Q: A lone arginine sits in a loop of the site, which also spans helix and strands of a DUF3718 domain-containing protein from Ferrimonas balearica.

The target sequence is: MKAVALTAMISLGFIATSQAASVEFVPQDRSTATKLCIAAATMKPMQLRQAIKHQGLTEQSAVRAIDCNDENIATFAARYNPDRRSVRRLGVYAPQGTVTIQEQAQTHSDTPVVIALTGRYR

The starting minibinder is: DMLIILLILLHIMQIIIQIKSLKKRMKVIMKLIKNAKKKQKKLKKEGKNPKEEKDNKELIKELKKLAKRVMMKTMIQIMGHMLILMILIIELHS

Folding the sequences together gives this model.
């Protein structure tokens, strides 16, 4: 009885972790803009700030200068970054109406995806 | 008994989902590798952009590393489901 309950809990836990959405970002080049696009989509707030600073930019200048796959980097982060804090940091500097309503827009594709990622300076 | 059978079915479904997901991901990654190799051949032939040639060569390395990582993660997930299935089948027969 206890062994079956333990097995069921392990089984259900493993299934739950297997169902987590997994988006893989594949850089198309090694440019600074592409590196920051990956950072915007994946990093927590302090890591993101440090990545931007390491490239010689501020959060404001990055949002103003960089598009990720033809989207503003802040909008791109809102689409893919699971950490709402990082999305909010970039959203502060986004053009009006690009990010604030997207806090609810964690729409998930039913398919895990590999996304080819190209950063471009505007 | 019902619970065990349900768990077996759920794990089988997860294995199928993981295999289908792996096929989709590898198809995209292999296409990107193919495109990068084609670009590398063109850059080598022209010989005008040594920085771009080096950057593209490193991109190919990163893409191959990504493919290995995706394969490894998915195979570990499938192995985990297969091990739990074996345990559940043993429990069903005992």
């Amino acid at each position: 009885m206890k062994a079956v309950a333990l097995t069921a809990m392990i089984s259900l836990g493993f299934i739950a972790t297997s169902q987590a959405a997994s988006v893989e970002f594949v850089p198309q080049d090694r440019s600074t803009a592409t590196k920051l696009c990956i950072a915007a989509a994946t990093m927590k707030p302090m890591q993101l700030r440090q990545a931007i600073k390491h490239q010689g930019l501020t959060e404001q200048s990055a949002v103003r200068a960089i598009d990720c796959n033809d989207e503003n980097i802040a909008t791109f982060a809102a689409r893919y970054n699971p950490d709402r804090r990082s999305v909010r940091r970039l959203g502060v500097y986004a053009p009006q109406g690009t990010v604030t309503i997207q806090e609810q827009a964690q729409t998930h594709s039913d398919t895990p995806v590999v996304i080819a990622l190209t950063g471009r300076y505007r | 008994d019902m619970l065990i059978i349900l768990l077996i079915l759920l794990h089988i479904m997860q294995i199928i989902i993981q295999i289908k997901s792996l096929k989709k991901r590898m198809k995209v990654i292999m296409k990107l590798i193919k495109n990068a190799k084609k670009k590398q051949k063109k850059l080598k032939k022209e010989g005008k952009n040594p920085k771009e040639e080096k950057d593209n060569k490193e991109l190919i390395k990163e893409l191959k590393k990504l493919a290995k990582r995706v394969m490894m993660k998915t195979m570990i997930q499938i192995m985990g489901h297969m091990l739990i299935l074996m345990i559940l089948i043993i429990e069903l027969h005992s």

How do they meet?

A: Two binder helices lie across the target's helical stretch, A3 to Q19, and reach its strands and loops around E24 to R30 and P112 to A116. All structures and binding effects here are inferred by computation, not observed.

Q: The first mutant has K24->N and V28->M. Binder K24 grazes target T111, and V28 rests on target V114. Does predicted binding rise?

A: No, it stays flat, so the start remains the working design. N24 has no lasting contact, while M28 keeps target V114 and adds A116, apparently to little effect.

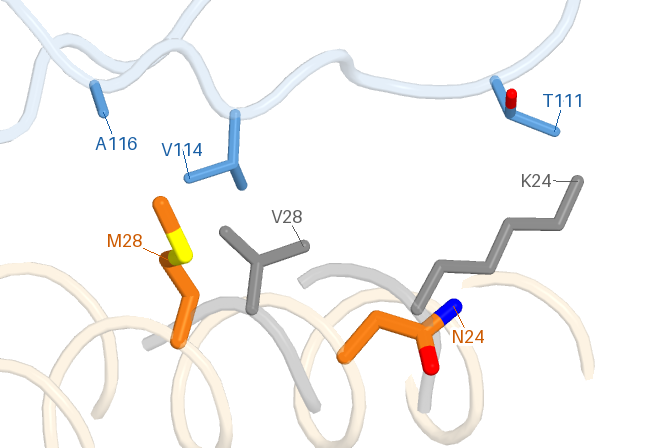
Binder V28->M and K24->N, old side chains gray and new orange, with target T111, V114 and A116 in blue. Throughout, dashed lines are the polar contacts of just the one model drawn; some don't hold up in repeat predictions, and the text doesn't count them.

Q: Binder L66 touches target V26, and E91 hydrogen-bonds to target T7. Is modelled binding lower or higher after L66->I and E91->H?

A: Much higher, and both mutations enter the working design. I66 touches target E24 and V26. H91 keeps the hydrogen bond and adds target A3 and V4, while binder R69 gains a salt bridge to target E24. Better coverage at either end of the site may be responsible.

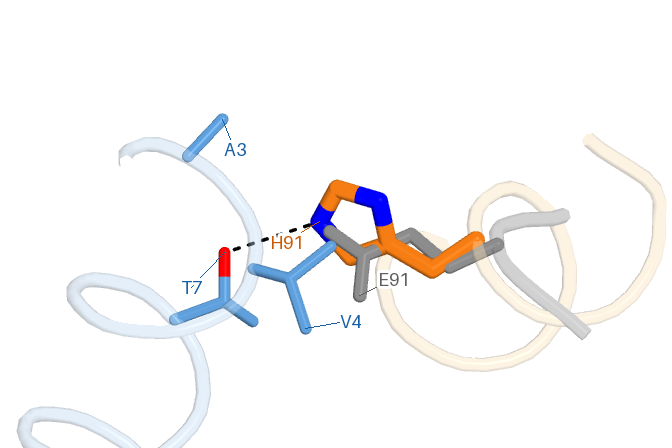
Binder E91->H with target A3, V4 and T7.

Q: Binder H11 hydrogen-bonds to target S11 and touches I15, I66 meets target E24 and V26, and Q77 brushes target F14 and S18. With H11->Q, I66->N and Q77->F, do we lose predicted affinity?

A: Yes, it falls sharply. Q11 retains only target I15, and N66 only target V26. F77 settles against target F14, T17 and S18, but this seemingly cannot offset the lost hydrogen bond and hydrophobic packing.

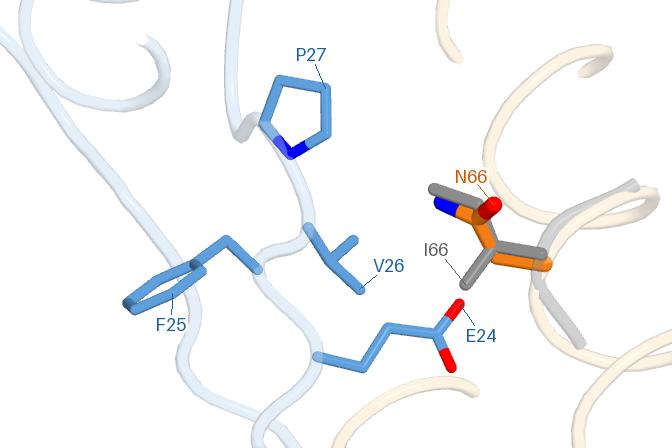
Binder I66->N with target E24 through P27.

Q: Binder L32 lies against target V26, Q28 and A116, and L59 spans the target's P27 to R30 loop. In which direction do L32->H and L59->Y push computed binding?

A: Downward. H32 keeps only target V26. Y59 hydrogen-bonds to the backbone of target P27 but leaves D29, and binder I66 loses target V26. The rings may fit this corner less well.

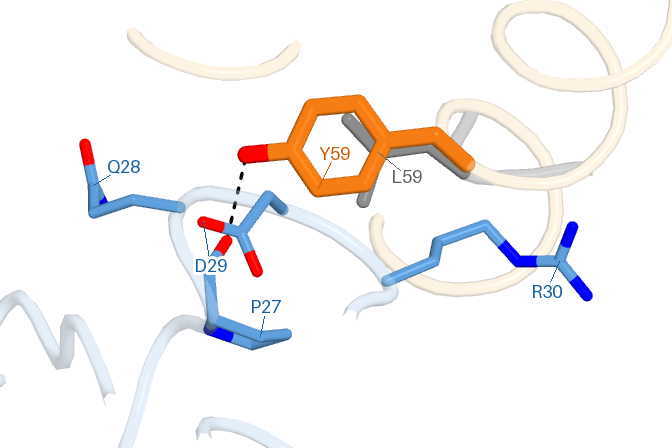
Binder L59->Y with target P27 through R30.

Q: Take Q18->I, L32->S and H93->L. Binder Q18 hydrogen-bonds to the backbone of target S18, L32 touches target V26, Q28 and A116, and H93 has no regular partner. Does predicted binding rise?

A: Yes, it rises, and all three join the working design. S32 hydrogen-bonds to target Q28, I18 and L93 make no lasting contact, and binder Q14 regains target I15. A small hydroxyl plausibly suits the target's glutamine, though no mutation is tested alone.

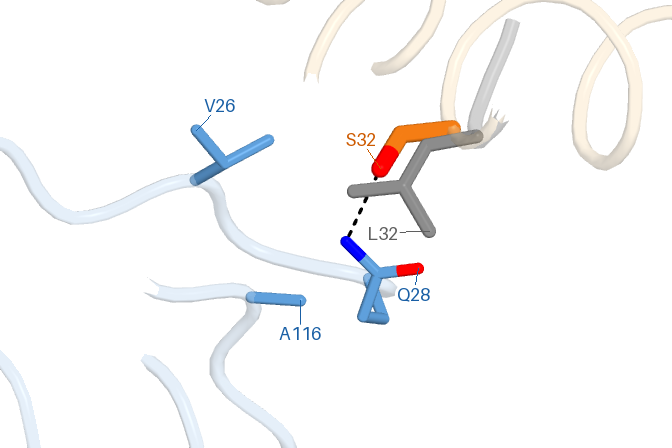
Binder L32->S with target V26, Q28 and A116.

Q: Binder L3 skims target A8, L63 skims target V26 and P27, and I66 contacts target E24 and V26. Is expected binding lower or higher after L3->V, L63->S and I66->Y?

A: Essentially the same, so none is kept. V3 sits clear, and S63 brushes target V26. Y66 adds target V114 and a hydrogen bond to E24, but binder R69 loses its bridge to that glutamate, perhaps an even trade.

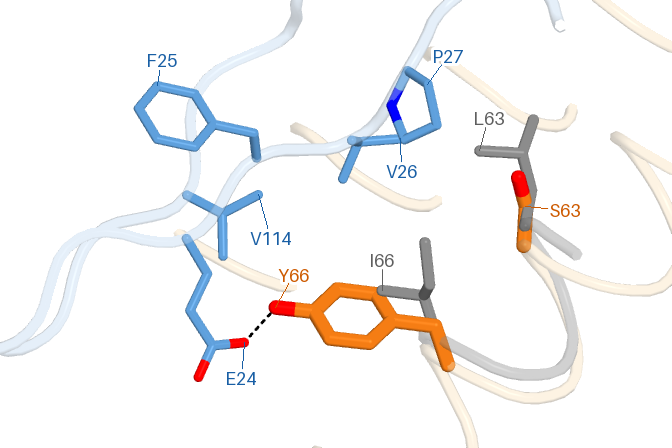
Binder I66->Y and L63->S with target E24 through P27 and V114.

Q: Binder L3 lightly meets target A8, V28 rests on target V114, and V70 just reaches target E24. If we make L3->Y, V28->T and V70->H, do we lose modelled affinity?

A: No, it holds about level, and the working design stands. Y3 finds no partner, while T28, shaped like valine, keeps target V114. H70 hydrogen-bonds to target E24, but binder I66 loses target E24 and V26, possibly cancelling any gain.

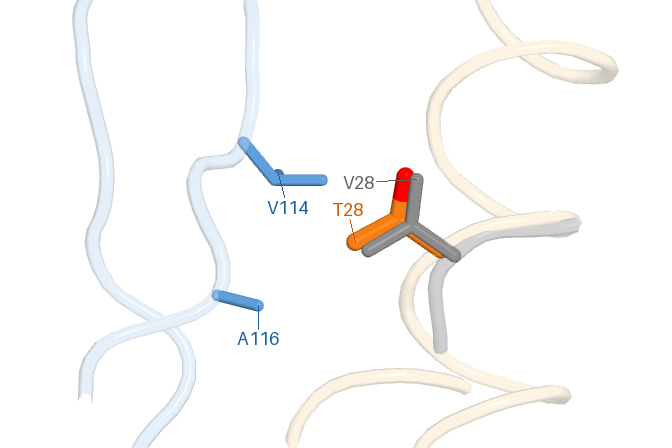
Binder V28->T with target V114 and A116.

Q: Binder H11 engages target S11 and I15, R69 bridges to target E24, and L88 touches target T7. Which way do H11->N, R69->P and L88->M push predicted binding?

A: Downward. N11 still hydrogen-bonds to target S11 but lacks the ring's packing, and M88 keeps target T7. P69 gives up the salt bridge, and proline tends to disrupt helices, so position 11 or 69 could explain the decline.

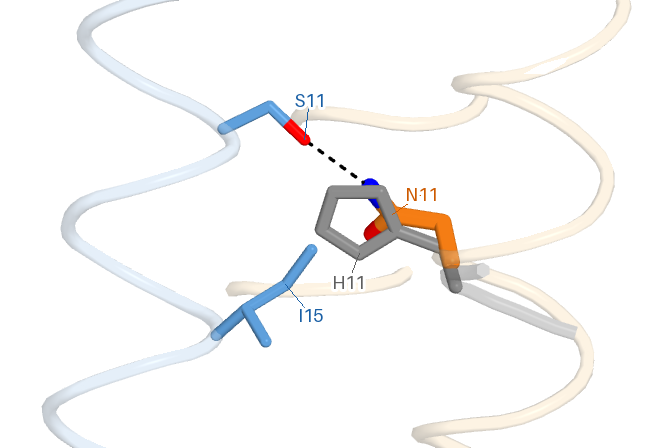
Binder H11->N with target S11 and I15.

Q: Binder V28 touches target V114, I84 meets target S11 and F14, and H91 covers target A3, V4 and T7. Does computed binding rise after V28->W, I84->F and H91->L?

A: No, it falls steeply. W28 adds target A116 and F84 adds target I10, but L91 retains only target T7, without the hydrogen bond. Losing histidine may be costly, or the large rings may shift the helices, since binder I66 also leaves target V26.

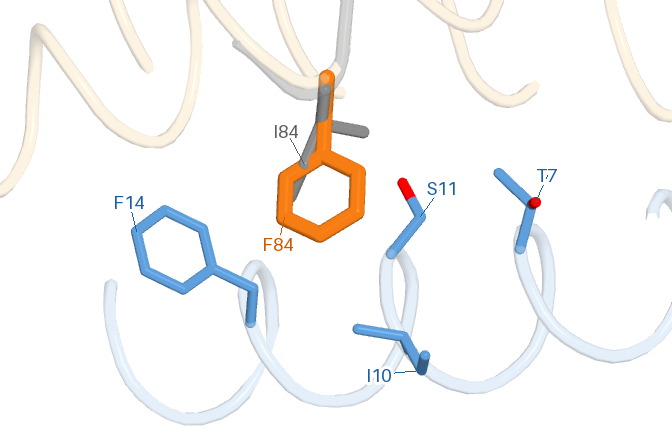
Binder I84->F with target T7, I10, S11 and F14.

Q: Binder I29 leans on target V114, E58 on target R30, and L88 on target T7. Is predicted binding lower or higher after I29->M, E58->I and L88->R?

A: Lower. M29 moves to target V26, I58 touches target R30 without a complementary charge, and R88 has no steady partner. Binder L7 also loses target A8 and S11, suggesting a looser fit along the target helix.

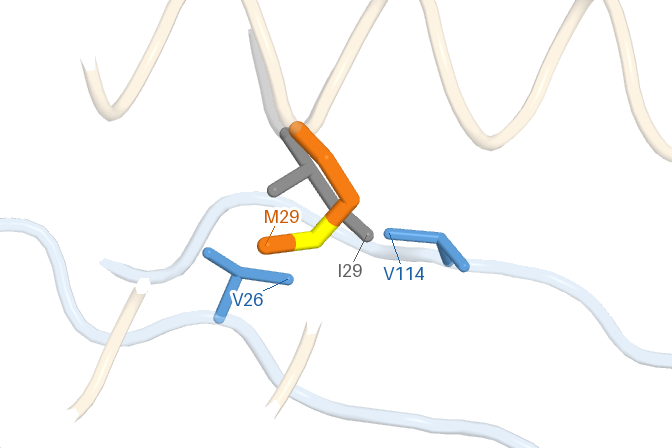
Binder I29->M with target V26 and V114.

Q: Binder S32 hydrogen-bonds to target Q28, and G80 grazes target F14. With S32->L and G80->F, do we lose expected affinity?

A: Yes, a great deal. L32 trades the hydrogen bond for contact with target V26, Q28 and A116. F80 presses against target F14, while binder H81 loses target I15. The result fits a preference for serine at 32, but a ring replacing glycine could also crowd the interface.

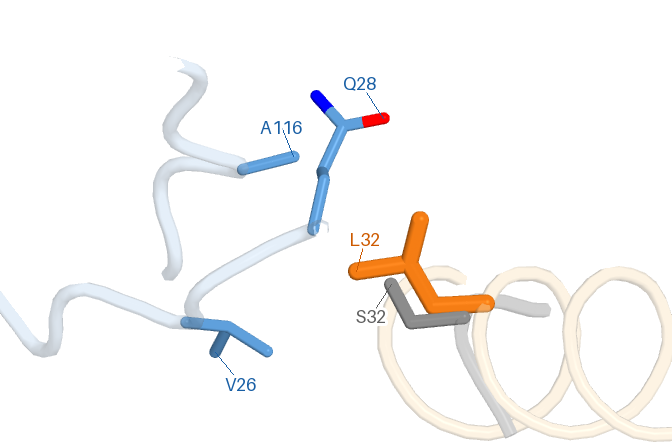
Binder S32->L with target V26, Q28 and A116.

Q: Binder Q14 touches target I15 and Q19, I29 meets target V114, and L59 follows target P27 to R30. Where do Q14->N, I29->Y and L59->Y push modelled binding?

A: Downward, despite new hydrogen bonds from N14 to target Q19, Y29 to target E24, and Y59 to the target backbone at P27 and Q28. Position 14 leaves target I15 and position 29 leaves target V114, and those nonpolar contacts may be worth more.

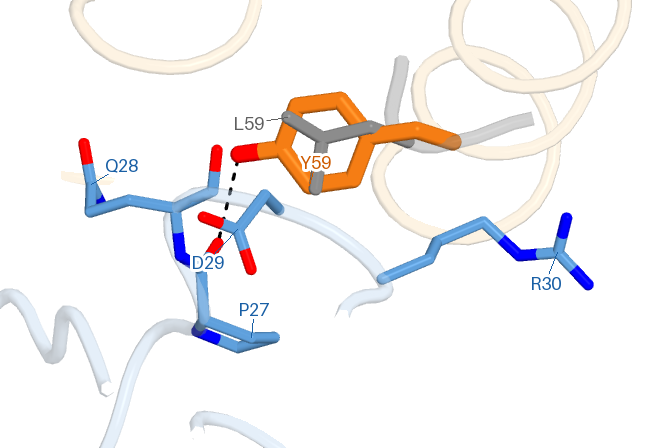
Binder L59->Y with target P27, Q28, D29 and R30.

Q: Binder R25 lies along target P112, V113 and V114, and I87 touches target T7. Does predicted binding rise with R25->S and I87->L?

A: No, it stays flat, and neither is adopted. S25 keeps only target V114, and L87 scarcely reaches target T7. Binder K73 gains a salt bridge to target E24, which may compensate.

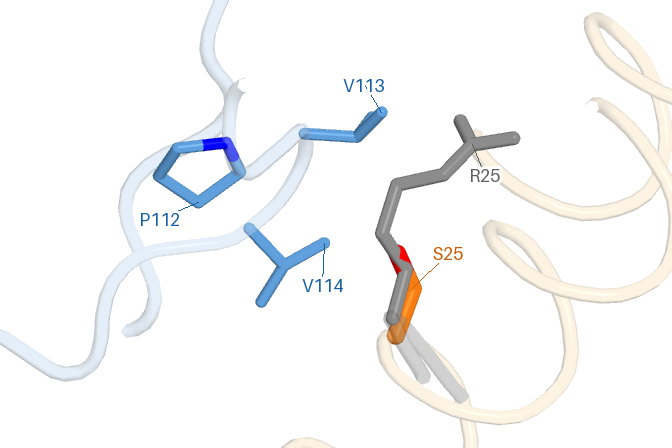
Binder R25->S with target P112, V113 and V114.

Q: Binder I8 has no regular contact, L63 brushes target V26 and P27, and R69 bridges to target E24. Is computed binding lower or higher after I8->M, L63->Q and R69->K?

A: Higher, and this mutant becomes the working design. M8 remains unengaged. Q63 rests on target V26 and hydrogen-bonds to the P27 backbone, K69 keeps the bridge while lying against target E24, and binder E62 gains target P27. An amide may suit the loop's exposed backbone, though lysine could share the credit.

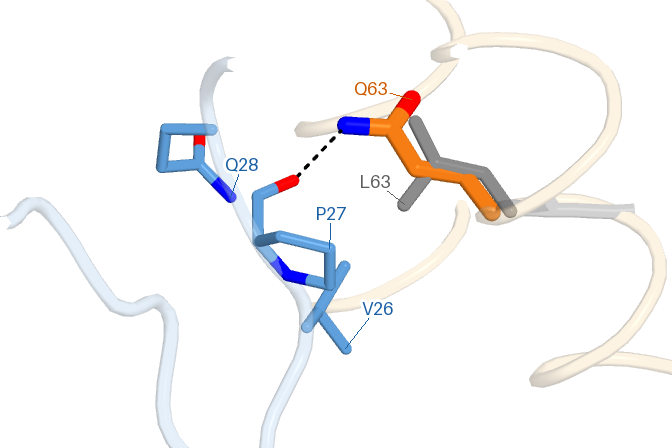
Binder L63->Q with target V26, P27 and Q28.

Q: Binder D55 forms a salt bridge with target R30, and L83 has no lasting contact. If we make D55->E and L83->I, do we lose predicted affinity?

A: No, it is retained without a gain, so the working design is unchanged. E55 keeps the bridge and I83 stays unengaged. Charge probably matters more than length at 55.

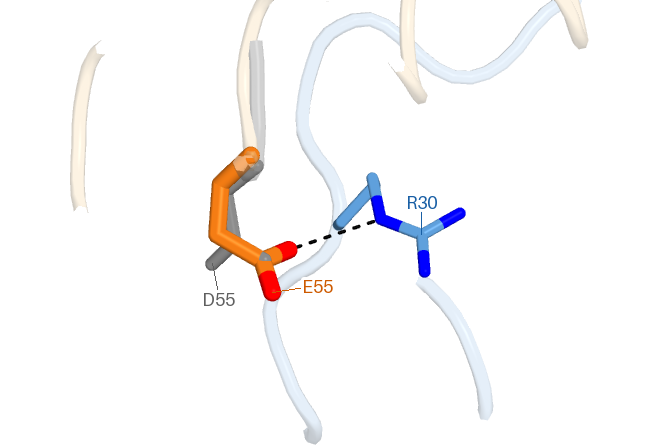
Binder D55->E with target R30.

Q: Binder R25 covers target P112 to V114, L59 covers target P27 to R30, and Q63 engages target V26 and P27. In which direction do R25->Y, L59->W and Q63->M push expected binding?

A: Far downward. No reliable bound arrangement emerges, so contacts cannot explain the drop.

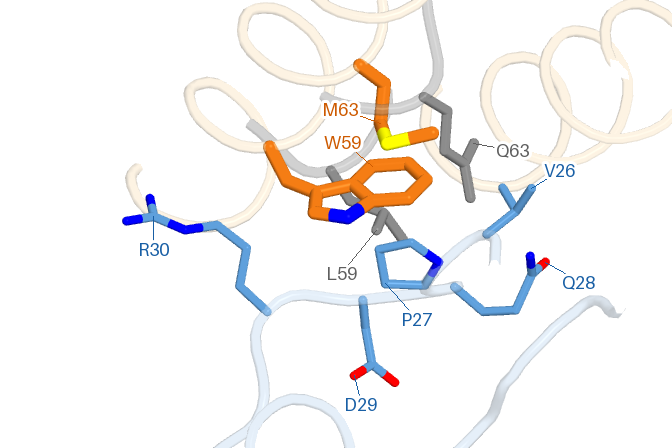
Binder L59->W and Q63->M with target V26 through R30.

Q: Binder D55 pairs with target R30, L59 lines that same loop, and I87 now grazes target T7. Does modelled binding rise after D55->N, L59->K and I87->V?

A: No, it falls. N55 replaces the salt bridge with a hydrogen bond. K59 bonds to the backbone of target Q28 but loses P27 and D29, and V87 still grazes target T7. Removing an acid and adding a base beside the target's arginine is probably unfavorable.

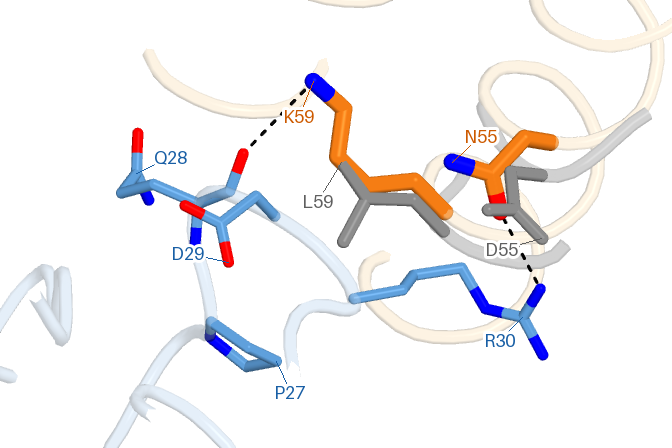
Binder L59->K and D55->N with target P27 through R30.

Q: Binder S32 hydrogen-bonds to target Q28, E62 touches target P27 and bridges to R30, and K69 pairs with target E24. Is predicted binding lower or higher after S32->D, E62->D and K69->I?

A: Much lower. D32 keeps its hydrogen bond and adds target V26, while D62 keeps its bridge but loses target P27. I69 disengages, though binder K73 takes over the bridge to target E24. Lost packing, or a charge against valine, may be the cost.

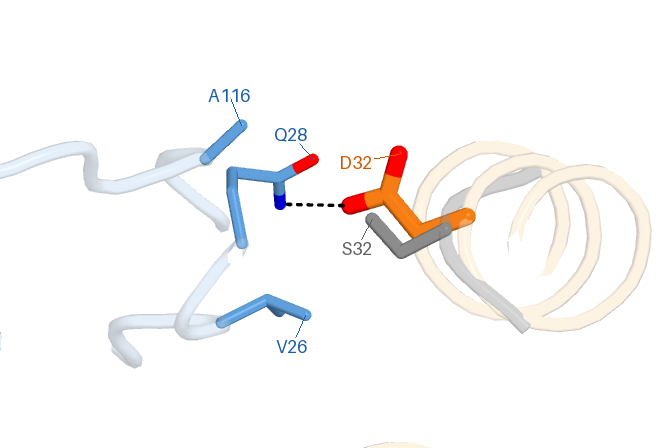
Binder S32->D with target V26, Q28 and A116.

Q: Which design comes out best overall?

A: The one carrying I8->M, Q18->I, L32->S, L63->Q, L66->I, R69->K, E91->H and H93->L. It is predicted to bind far better than the start, with a confidently modelled interface.

Its sequence is: DMLIILLMLLHIMQIIIIIKSLKKRMKVIMKSIKNAKKKQKKLKKEGKNPKEEKDNKELIKEQKKIAKKVMMKTMIQIMGHMLILMILIIHLLS

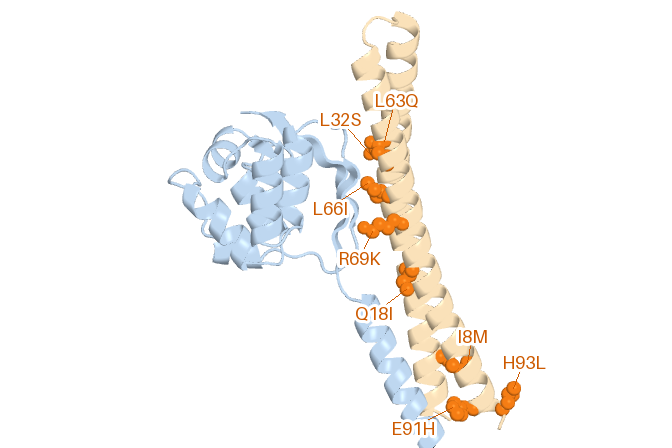
The final complex, with the target pale blue, the binder pale orange and side chains that differ from the start as orange spheres.

Q: What does this target want from a binder?

A: Along the target helix, the predictions favor nonpolar packing from binder L7, L10, I84 and L88, combined with histidines that both pack and hydrogen-bond: H11 to target S11, H81 to target S18 and H91 to target T7. On the strands, they favor modest hydrophobic side chains, with V28 and I29 on target V114 and I66 on target V26, plus a positive K69 facing target E24.

At the loop, they favor leucine at binder 59, neutral hydrogen-bonding side chains at 32 and 63, and acids at 55, 58 and 62 around target R30. Mutants that replace H11, H91 or L59, remove the charge at 69, or put large rings at 80 or 84 are all predicted to bind less well. Because the mutations come in groups, each of these preferences remains an inference.